The target is a RAMA domain-containing protein from Streptomycetaceae.

Target sequence: MTVDDVTHTQITLLARAWDVTPGEAVRRLVDHFQHPSPAAAPSAPASNRVAVHAIYDGVHIPGLYDPATQALTITEGPAAGTYRTPSGAASAVLQALKPHVKPNRNGWGFWALDDSGELLQTLRRR

Starting minibinder sequence: SRHIKKKDLKEILAFTQKIMKDVPDLDPDDKKFLKNFVKNMKDLDSEEDYKQLQQNVKDLDLIPGIEDQIKKLKKLVKDALDKA

A model of the two together, with the target as the first chain:
Amino acid sequence: MTVDDVTHTQITLLARAWDVTPGEAVRRLVDHFQHPSPAAAPSAPASNRVAVHAIYDGVHIPGLYDPATQALTITEGPAAGTYRTPSGAASAVLQALKPHVKPNRNGWGFWALDDSGELLQTLRRR
Amino acid sequence: SRHIKKKDLKEILAFTQKIMKDVPDLDPDDKKFLKNFVKNMKDLDSEEDYKQLQQNVKDLDLIPGIEDQIKKLKKLVKDALDKA
């Protein structure tokens, strides 16, 4: 991978601050982007992300919804990971918990807000 | 109450494709849901598939901005299931 001198310097300084290799610093930045945390703010992991959950087949599945990107991070369980959309995250839960069923759910009605119990759709852009 | 008749499935597919054509700015997440909705109706093999379809019919109400088209789609699907 080729980067310009300014970018290379920035990565090197970040790596020193984190006491890791430049490659690990890049890996952490990529992981951070793929698991959208509001890292631009020095606040806790939930500063811009909204705590959500789903209950499927009696299983409680916790997650964090990012209103800026519409990404949803499942924080625990076999479907843990970051998904580009709420429906993608819902499909991952269905596939993990009932692999014999053809997964399809509209994620905007699968996930609920932890603080109100309302559907994630209430935060839907547009 | 096992298999949707082929004629009814073709009508549902055609109407769903018309929605996606007529609403080109449909949210990609909703478009993917609609495509899978029709795909899964072709192959209702188990009681669990029927339960998921019933939930998916309810999920159609979540698609914003096309309430009239969704109402008609739901009617087509419910009528097809009643005849199956």
């Amino acid at each position: 991978m080729t980067v310009d001198d300014v970018t290379h310097t920035q990565i090197t300084l970040l790596a020193r601050a984190w006491d890791v290799t430049p490659g690990e610093a890049v890996r952490r930045l990529v992981d951070h982007f793929q698991h959208p945390s509001p890292a631009a703010a020095p606040s806790a992991p939930a500063s811009n992300r909204v705590a959500v959950h789903a209950i499927y087949d009696g299983v409680h599945i916790p997650g964090l919804y990012d209103p800026a990107t519409q990404a949803l991070t499942i924080t625990e369980g076999p479907a843990a990971g970051t998904y580009r959309t709420p429906s993608g995250a819902a499909s991952a839960v269905l596939q993990a918990l009932k692999p014999h069923v053809k997964p399809n759910r509209n994620g905007w009605g699968f996930w609920a807000l932890d603080d109100s119990g309302e559907l994630l759709q209430t935060l839907r852009r547009r | 109450s096992r298999h949707i008749k082929k004629k009814d499935l073709k009508e549902i597919l055609a109407f769903t494709q018309k929605i996606m054509k007529d609403v080109p700015d449909l949210d990609p997440d909703d478009k993917k849901f609609l495509k899978n909705f029709v795909k899964n109706m072709k192959d209702l093999d188990s009681e669990e598939d029927y339960k998921q379809l019933q939930q998916n019919v309810k999920d159609l109400d979540l698609i914003p901005g096309i309430e009239d088209q969704i109402k008609k789609l739901k009617k087509l699907v419910k009528d097809a299931l009643d005849k199956a």

All structures and binding outcomes here are computed predictions, not measurements.

Where does a variant with the binder mutations Phe33 to Ser and Gln55 to Asp land relative to the reference, the best design so far? Phe33, in helix 2, lies against the target's Asn104, Arg105 and Asn106, while Gln55, in helix 3, rests on Arg105. It lands below the starting design in predicted binding. Ser33 keeps only a hydrogen bond to Asn106, and Asp55 gains a salt bridge to Arg105. The new charge pair probably cannot make up for the lost aromatic surface, though neither mutation is tested alone.

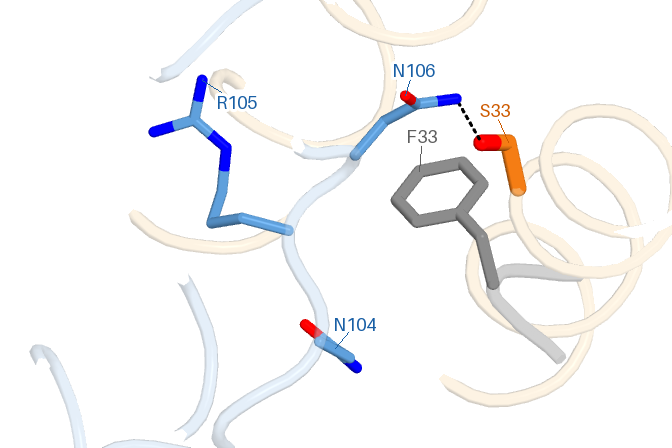
Phe33 to Ser beside the target's Asn104, Arg105 and Asn106, with the old side chain gray, the new one orange and target residues blue. Only one of the repeated predictions is pictured each time, with dashes for its possible hydrogen bonds; the description keeps to bonds found in a majority of the models.

Does a variant with Asp27 to Met and Asp29 to Glu outperform the reference? The binder's loop residue Asp27 forms a salt bridge with the target's Arg124, and Asp29, in helix 2, hydrogen-bonds to Thr85, Ser87 and Trp108. No, they are predicted to perform alike. Met27 only grazes the target, while Glu29 still bonds to Ser87 and Trp108. The lost bridge may be dispensable because the binder's Asp30 also pairs with Arg124.

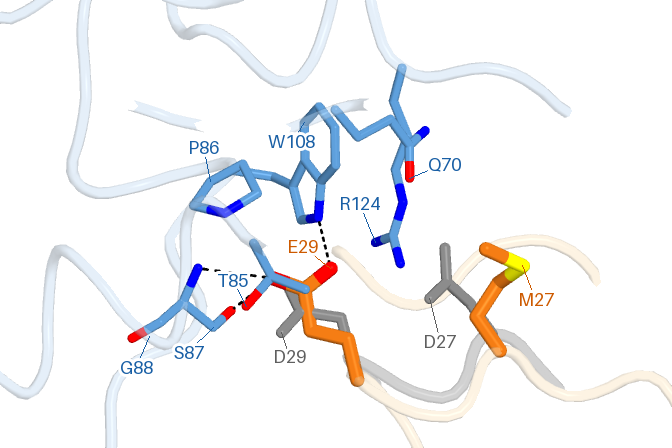
Asp27 to Met and Asp29 to Glu near the target's Thr85, Ser87, Trp108 and Arg124.

How do Met41 to Leu, in helix 2, and Leu44 to Val, in the following loop, affect binding? Neither original residue keeps up any contact with the target. The predicted effect is neutral. The replacements also stay clear of it, and although the binder's Asp45 loses its salt bridge to the target's Lys102, these conservative hydrophobic swaps appear tolerated.

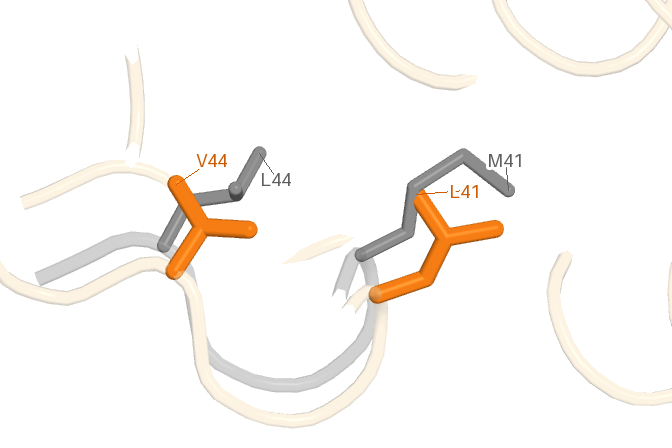
Met41 to Leu and Leu44 to Val, with no target residue close enough to draw.

Is it true that Phe37 to Met with Asp59 to Tyr changes binding very little? Phe37, in helix 2, skims the target's Asn104, and Asp59, in helix 3, forms a salt bridge with Arg105 and a hydrogen bond to the Asn106 backbone. It is false, as predicted binding deteriorates. Met37 remains marginal, and Tyr59 lies against Arg105, Asn106 and Gly109 without either polar link. Those links may matter, or replacing Phe37 may disturb the binder's own packing.

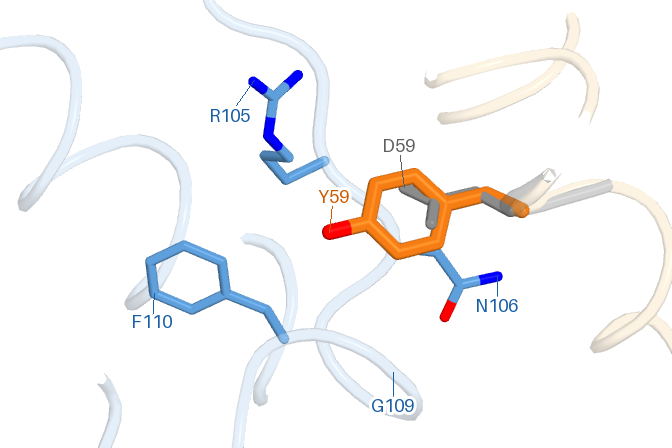
Asp59 to Tyr beside the target's Arg105, Asn106 and Gly109.

Where does a variant with Gln52 to Asn and Asn56 to Leu, both in helix 3, stand? Gln52 leans on the target's Val101, and Asn56 just brushes Asn104 and Arg105. It is modelled on par with the reference. Asn52 scarcely reaches Val101, while Leu56 settles against Asn104, so a small gain in contact may offset a small loss.

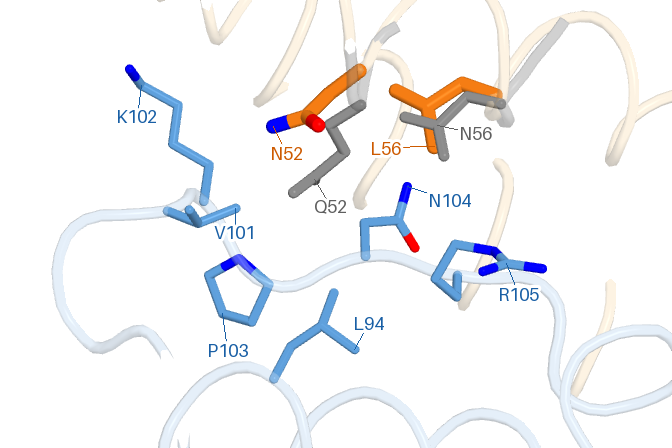
Gln52 to Asn and Asn56 to Leu along the target's Val101 to Arg105.

Does pairing Asp29 to Glu with Gln52 to Tyr beat the reference? Asp29 bonds to the target's Thr85, Ser87 and Trp108, and Gln52 touches Val101. No, predicted binding is about the same. Glu29 again keeps the bonds to Ser87 and Trp108, suggesting that either acid serves. Tyr52 stays on Val101 and hydrogen-bonds to the target's Tyr56, with no evident net benefit.

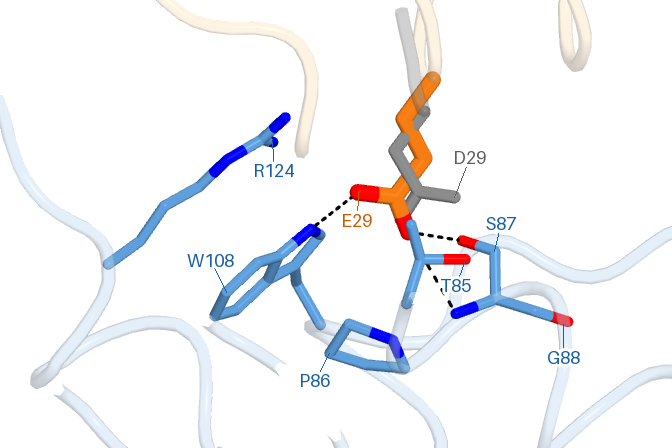
Asp29 to Glu beside the target's Thr85, Ser87 and Trp108.

What does Gln52 to Asn do on its own, starting from that same contact with the target's Val101? The predicted effect is favourable, and this variant becomes the reference. Asn52 holds on to Val101 and adds hydrogen bonds to the backbone of Lys102 and Asn104. The shorter side chain seems to put its amide just where the target loop offers partners. These bonds were absent alongside Leu56, so the benefit probably depends on the neighbouring residue.

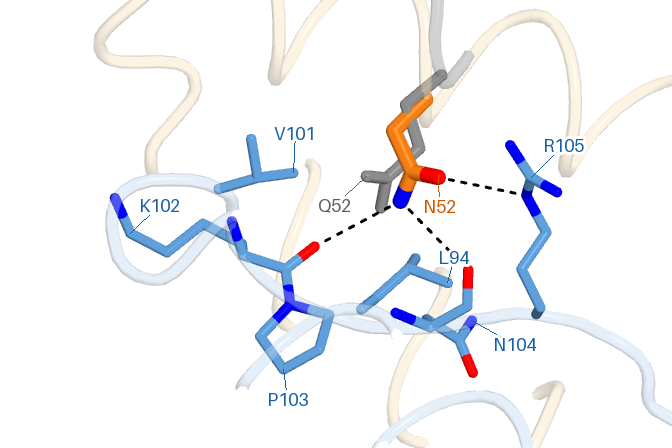
Gln52 to Asn beside the target's Val101, Lys102 and Asn104.

Is it true that Asp49 to Glu with Pro64 to Asn makes little difference? Asp49, in helix 3, grips the target's Lys102 through a salt bridge and a bond to its backbone, while the loop residue Pro64 lightly touches Arg124 and Arg126. It is false, for predicted binding deteriorates sharply. The variant cannot be placed reliably on the target, so its contacts are unknown. A longer acid might misfit Lys102, or losing proline might loosen the binder's loop.

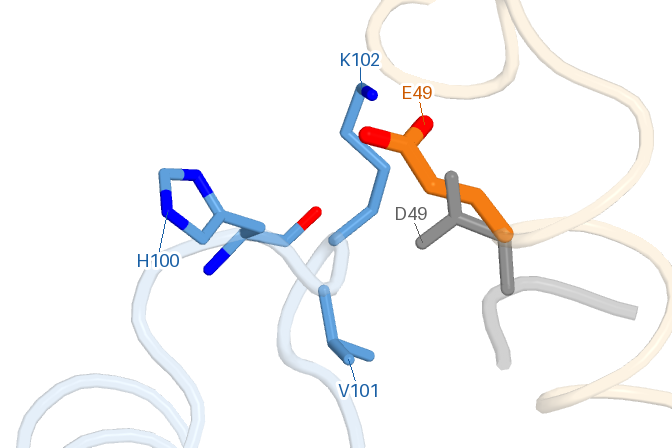
Asp49 to Glu, with the variant laid onto the earlier design's pose near the target's His100, Val101 and Lys102.

Where does Asn36 to His land, given that this helix 2 residue rests against the target's Asn104? It comes out level with the reference in predicted binding. His36 makes the same contact, so the position appears to have room for a larger polar side chain without profiting from it.

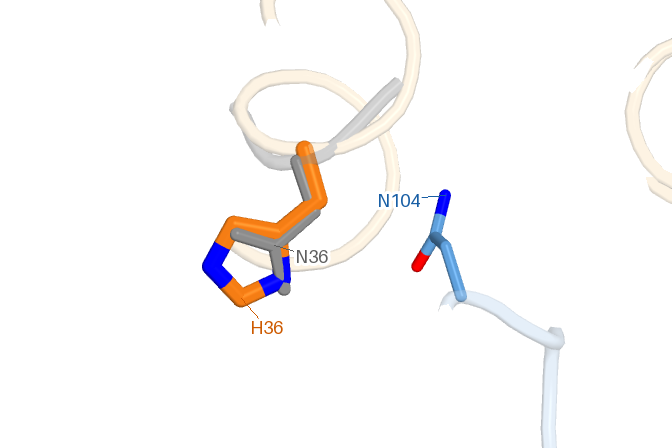
Asn36 to His beside the target's Asn104.

Does a variant with Glu48 to Ala and Gln55 to Met outperform the reference? Glu48, in helix 3, pairs with the target's Lys98 and touches Val101, while Gln55 lies on Arg105. No, it is predicted to underperform. Ala48 loses the salt bridge and hardly reaches Val101, whereas Met55 stays against Arg105. The missing acid is the more visible explanation, though the loss of the Gln55 amide may contribute.

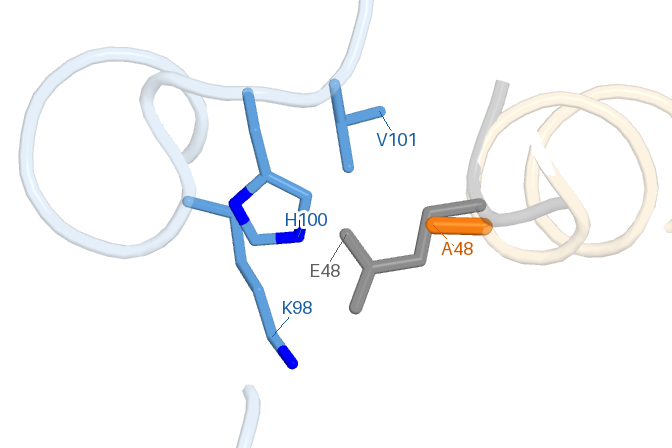
Glu48 to Ala near the target's Lys98, His100 and Val101.

What is the effect of Asn52 to Asp with Leu62 to Lys? Asn52 bonds to the backbone of the target's Lys102 and Asn104, and Leu62, in helix 3, nestles against Asn106, Gly109 and Gln121. The predicted effect is strongly unfavourable. Asp52 gains a salt bridge to Arg105 but loses the backbone bonds, plausibly because a carboxylate cannot donate hydrogen bonds as an amide does. Lys62 keeps leucine's contacts, yet brings a positive charge to an already basic surface. Either change could be responsible.

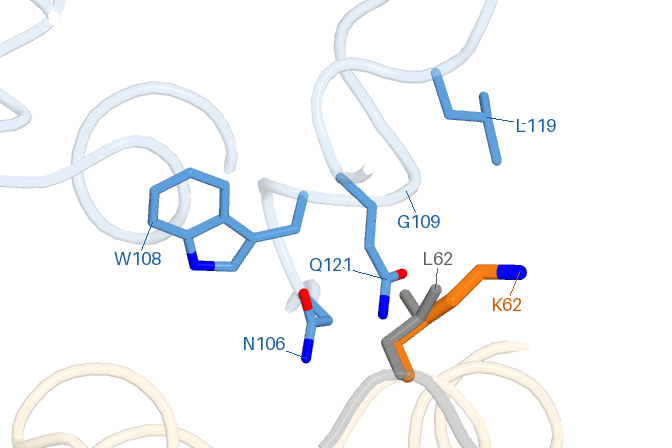
Leu62 to Lys among the target's Asn106, Trp108, Gly109 and Gln121.

Is it true that Lys32 to Gly, in helix 2, with Ser46 to Asp, in a loop, changes binding very little? Neither original residue has a lasting contact with the target. It is false, because predicted binding improves, making this the new reference. Gly32 makes no contact, Asp46 just grazes the target's His100, and the binder's Asp27 gains a hydrogen bond to Gln70. These contacts explain little, but both mutations make the binder more negative, which may suit a site rich in lysine and arginine.

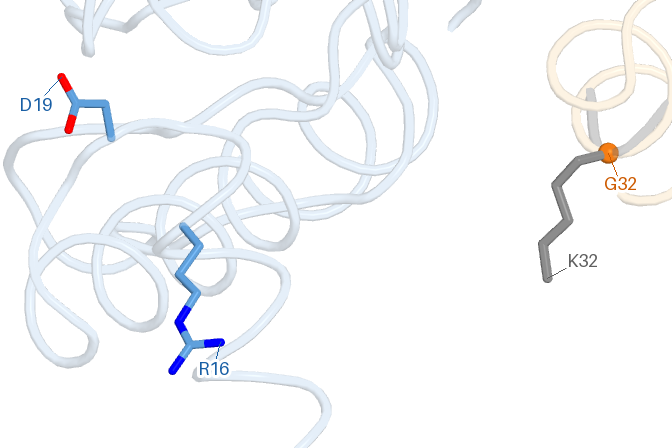
Lys32 to Gly, with the target's Arg16 and Asp19.

Where does Asp49 to Val leave the design, given that Asp49 holds both the charge and the backbone of the target's Lys102? Predicted binding falls below the reference. Val49 touches only Val101, and the binder's Asn40 and Asp43 also lose contacts with Lys102. This lone mutation suggests that the aspartate helps organise the interface around that lysine, which a hydrophobic side chain cannot do.

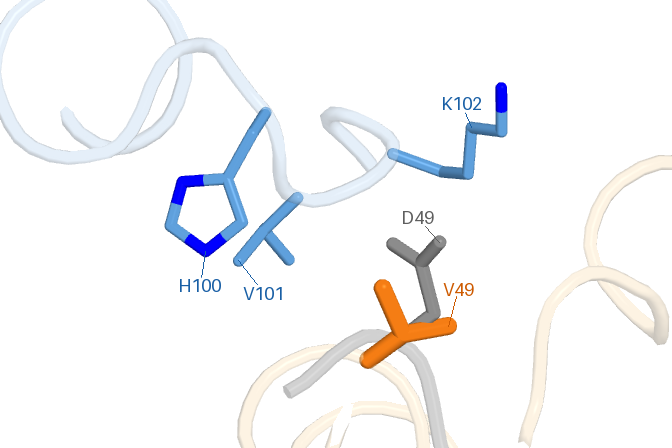
Asp49 to Val beside the target's His100, Val101 and Lys102.

Does a variant with Glu48 to Leu and Leu62 to Ile do better than the reference? Glu48 forms a salt bridge with the target's Lys98, while Leu62 meets Asn106, Gly109 and Gln121 and bonds through its backbone to Gln121 and Arg124. No, it is predicted to do far worse. Leu48 lies against His100 and Val101 without the bridge. Ile62 reaches Trp108 but gives up the packing against Gln121 and the bond to Arg124. Both the lost charge and isoleucine's different branching could contribute.

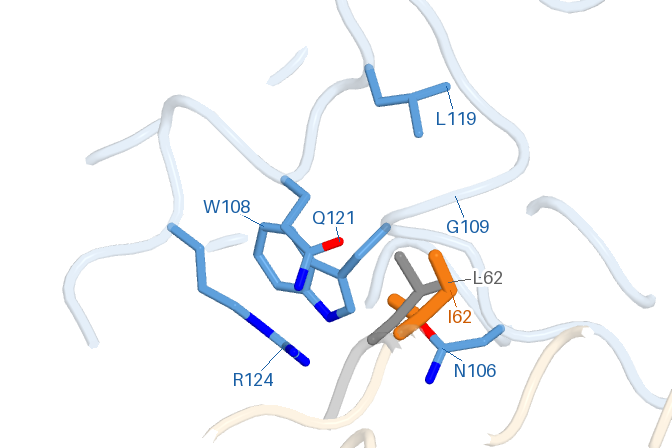
Leu62 to Ile among the target's Asn106, Trp108, Gly109, Gln121 and Arg124.

How does binding respond to Asp45 to Glu with Val77 to Ala? The loop residue Asp45 pairs with the target's Lys102, while Val77, in helix 4, has no regular target contact. The predicted response is favourable, and this variant takes over as the reference. Neither new residue engages the target, but the binder's Glu48 gains a hydrogen bond to His100 and Leu62 now meets Trp108. The binder may be seated a little differently, though the contacts do not reveal which mutation helps.

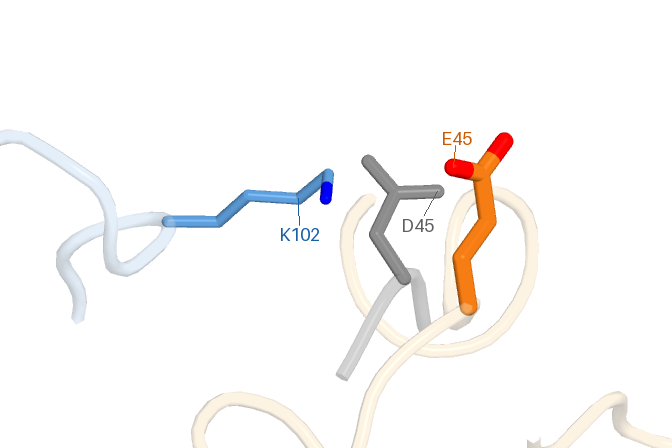
Asp45 to Glu near the target's Lys102.

Is it true that Gln55 to Lys with Asn56 to His has little effect? Gln55 rests on the target's Arg105, and Asn56 by now hydrogen-bonds to both the backbone and side chain of Asn104. It is false, as predicted binding drops steeply. Lys55 leaves the interface, His56 loses the side-chain bond, and the binder's Glu48 loses its bridge to Lys98. Repulsion between Lys55 and Arg105 is a plausible cause, as is the bulkier ring at position 56.

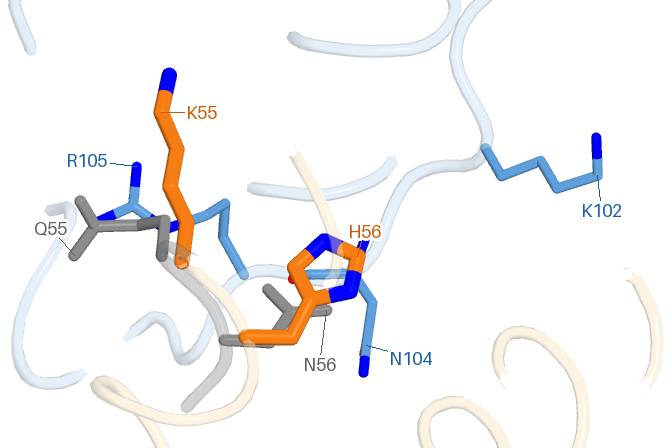
Gln55 to Lys and Asn56 to His near the target's Lys102, Asn104 and Arg105.

Where does a variant with Asp27 to Glu and Gln55 to Ser land? Asp27 pairs with the target's Arg124, and Gln55 lies against Arg105. It lands below the reference in predicted binding. Both contacts survive, so they offer no clear explanation. The binder's Asp30 loses its bond to Asn106, but that also happened in neutral variants. Every variant replacing Gln55 has fared worse, which hints that glutamine matters here, although each carried a second mutation.

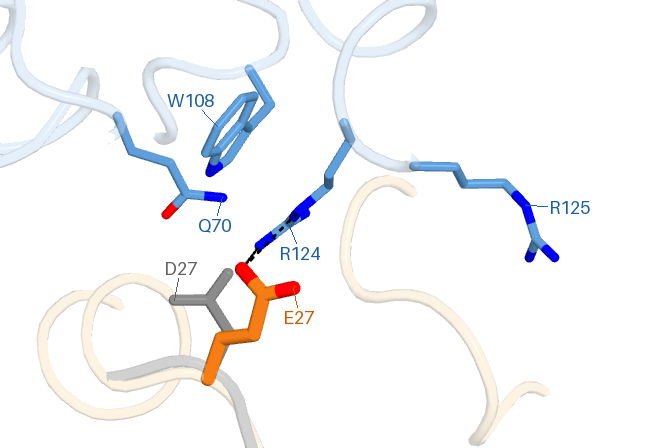
Asp27 to Glu near the target's Gln70, Trp108 and Arg124.

The best design overall carries Lys32 to Gly, Asp45 to Glu, Ser46 to Asp, Gln52 to Asn and Val77 to Ala. It is predicted to bind far better than the start, with a confidently modelled interface.

Final sequence: SRHIKKKDLKEILAFTQKIMKDVPDLDPDDKGFLKNFVKNMKDLEDEEDYKNLQQNVKDLDLIPGIEDQIKKLKKLAKDALDKA

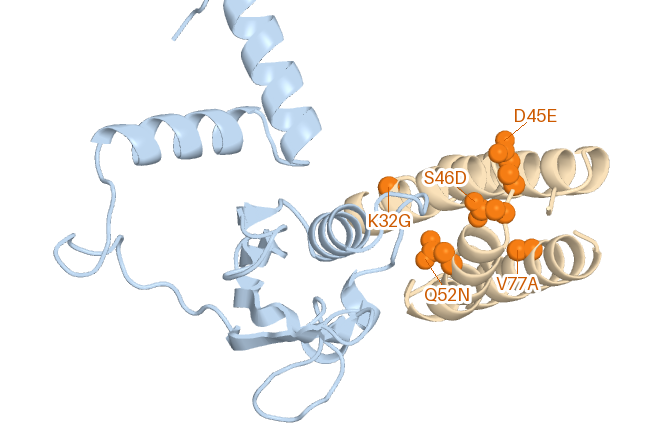
The final complex, with the target pale blue, the binder pale orange and the side chains that differ from the start as orange spheres.

What does this target want from a binder? The predictions favor polar groups that follow its basic loop from Lys98 to Asn106. The clearest evidence is for the binder's Asn52, which bonds to the loop's backbone, and Asp49, which holds Lys102. Paired mutations lend weaker support to an acid at 48 for Lys98, amides at 55 and 56 for Arg105 and Asn104, and Asp59 for Asn106. They also favor keeping the hydrophobic Phe33 across Asn104 to Asn106, and Leu62 against Trp108, Gly109 and Gln121. Either acid at binder position 29 suits the target's Ser87 and Trp108, while Asp27 and Asp30 meet Arg124.

The predictions argue against hydrophobic replacements for the acids at 48 and 49, and against lysine at 55 or 62. Extra negative charge may help at the margins, but within the interface a new salt bridge appears to be a poor trade for backbone hydrogen bonds or close packing.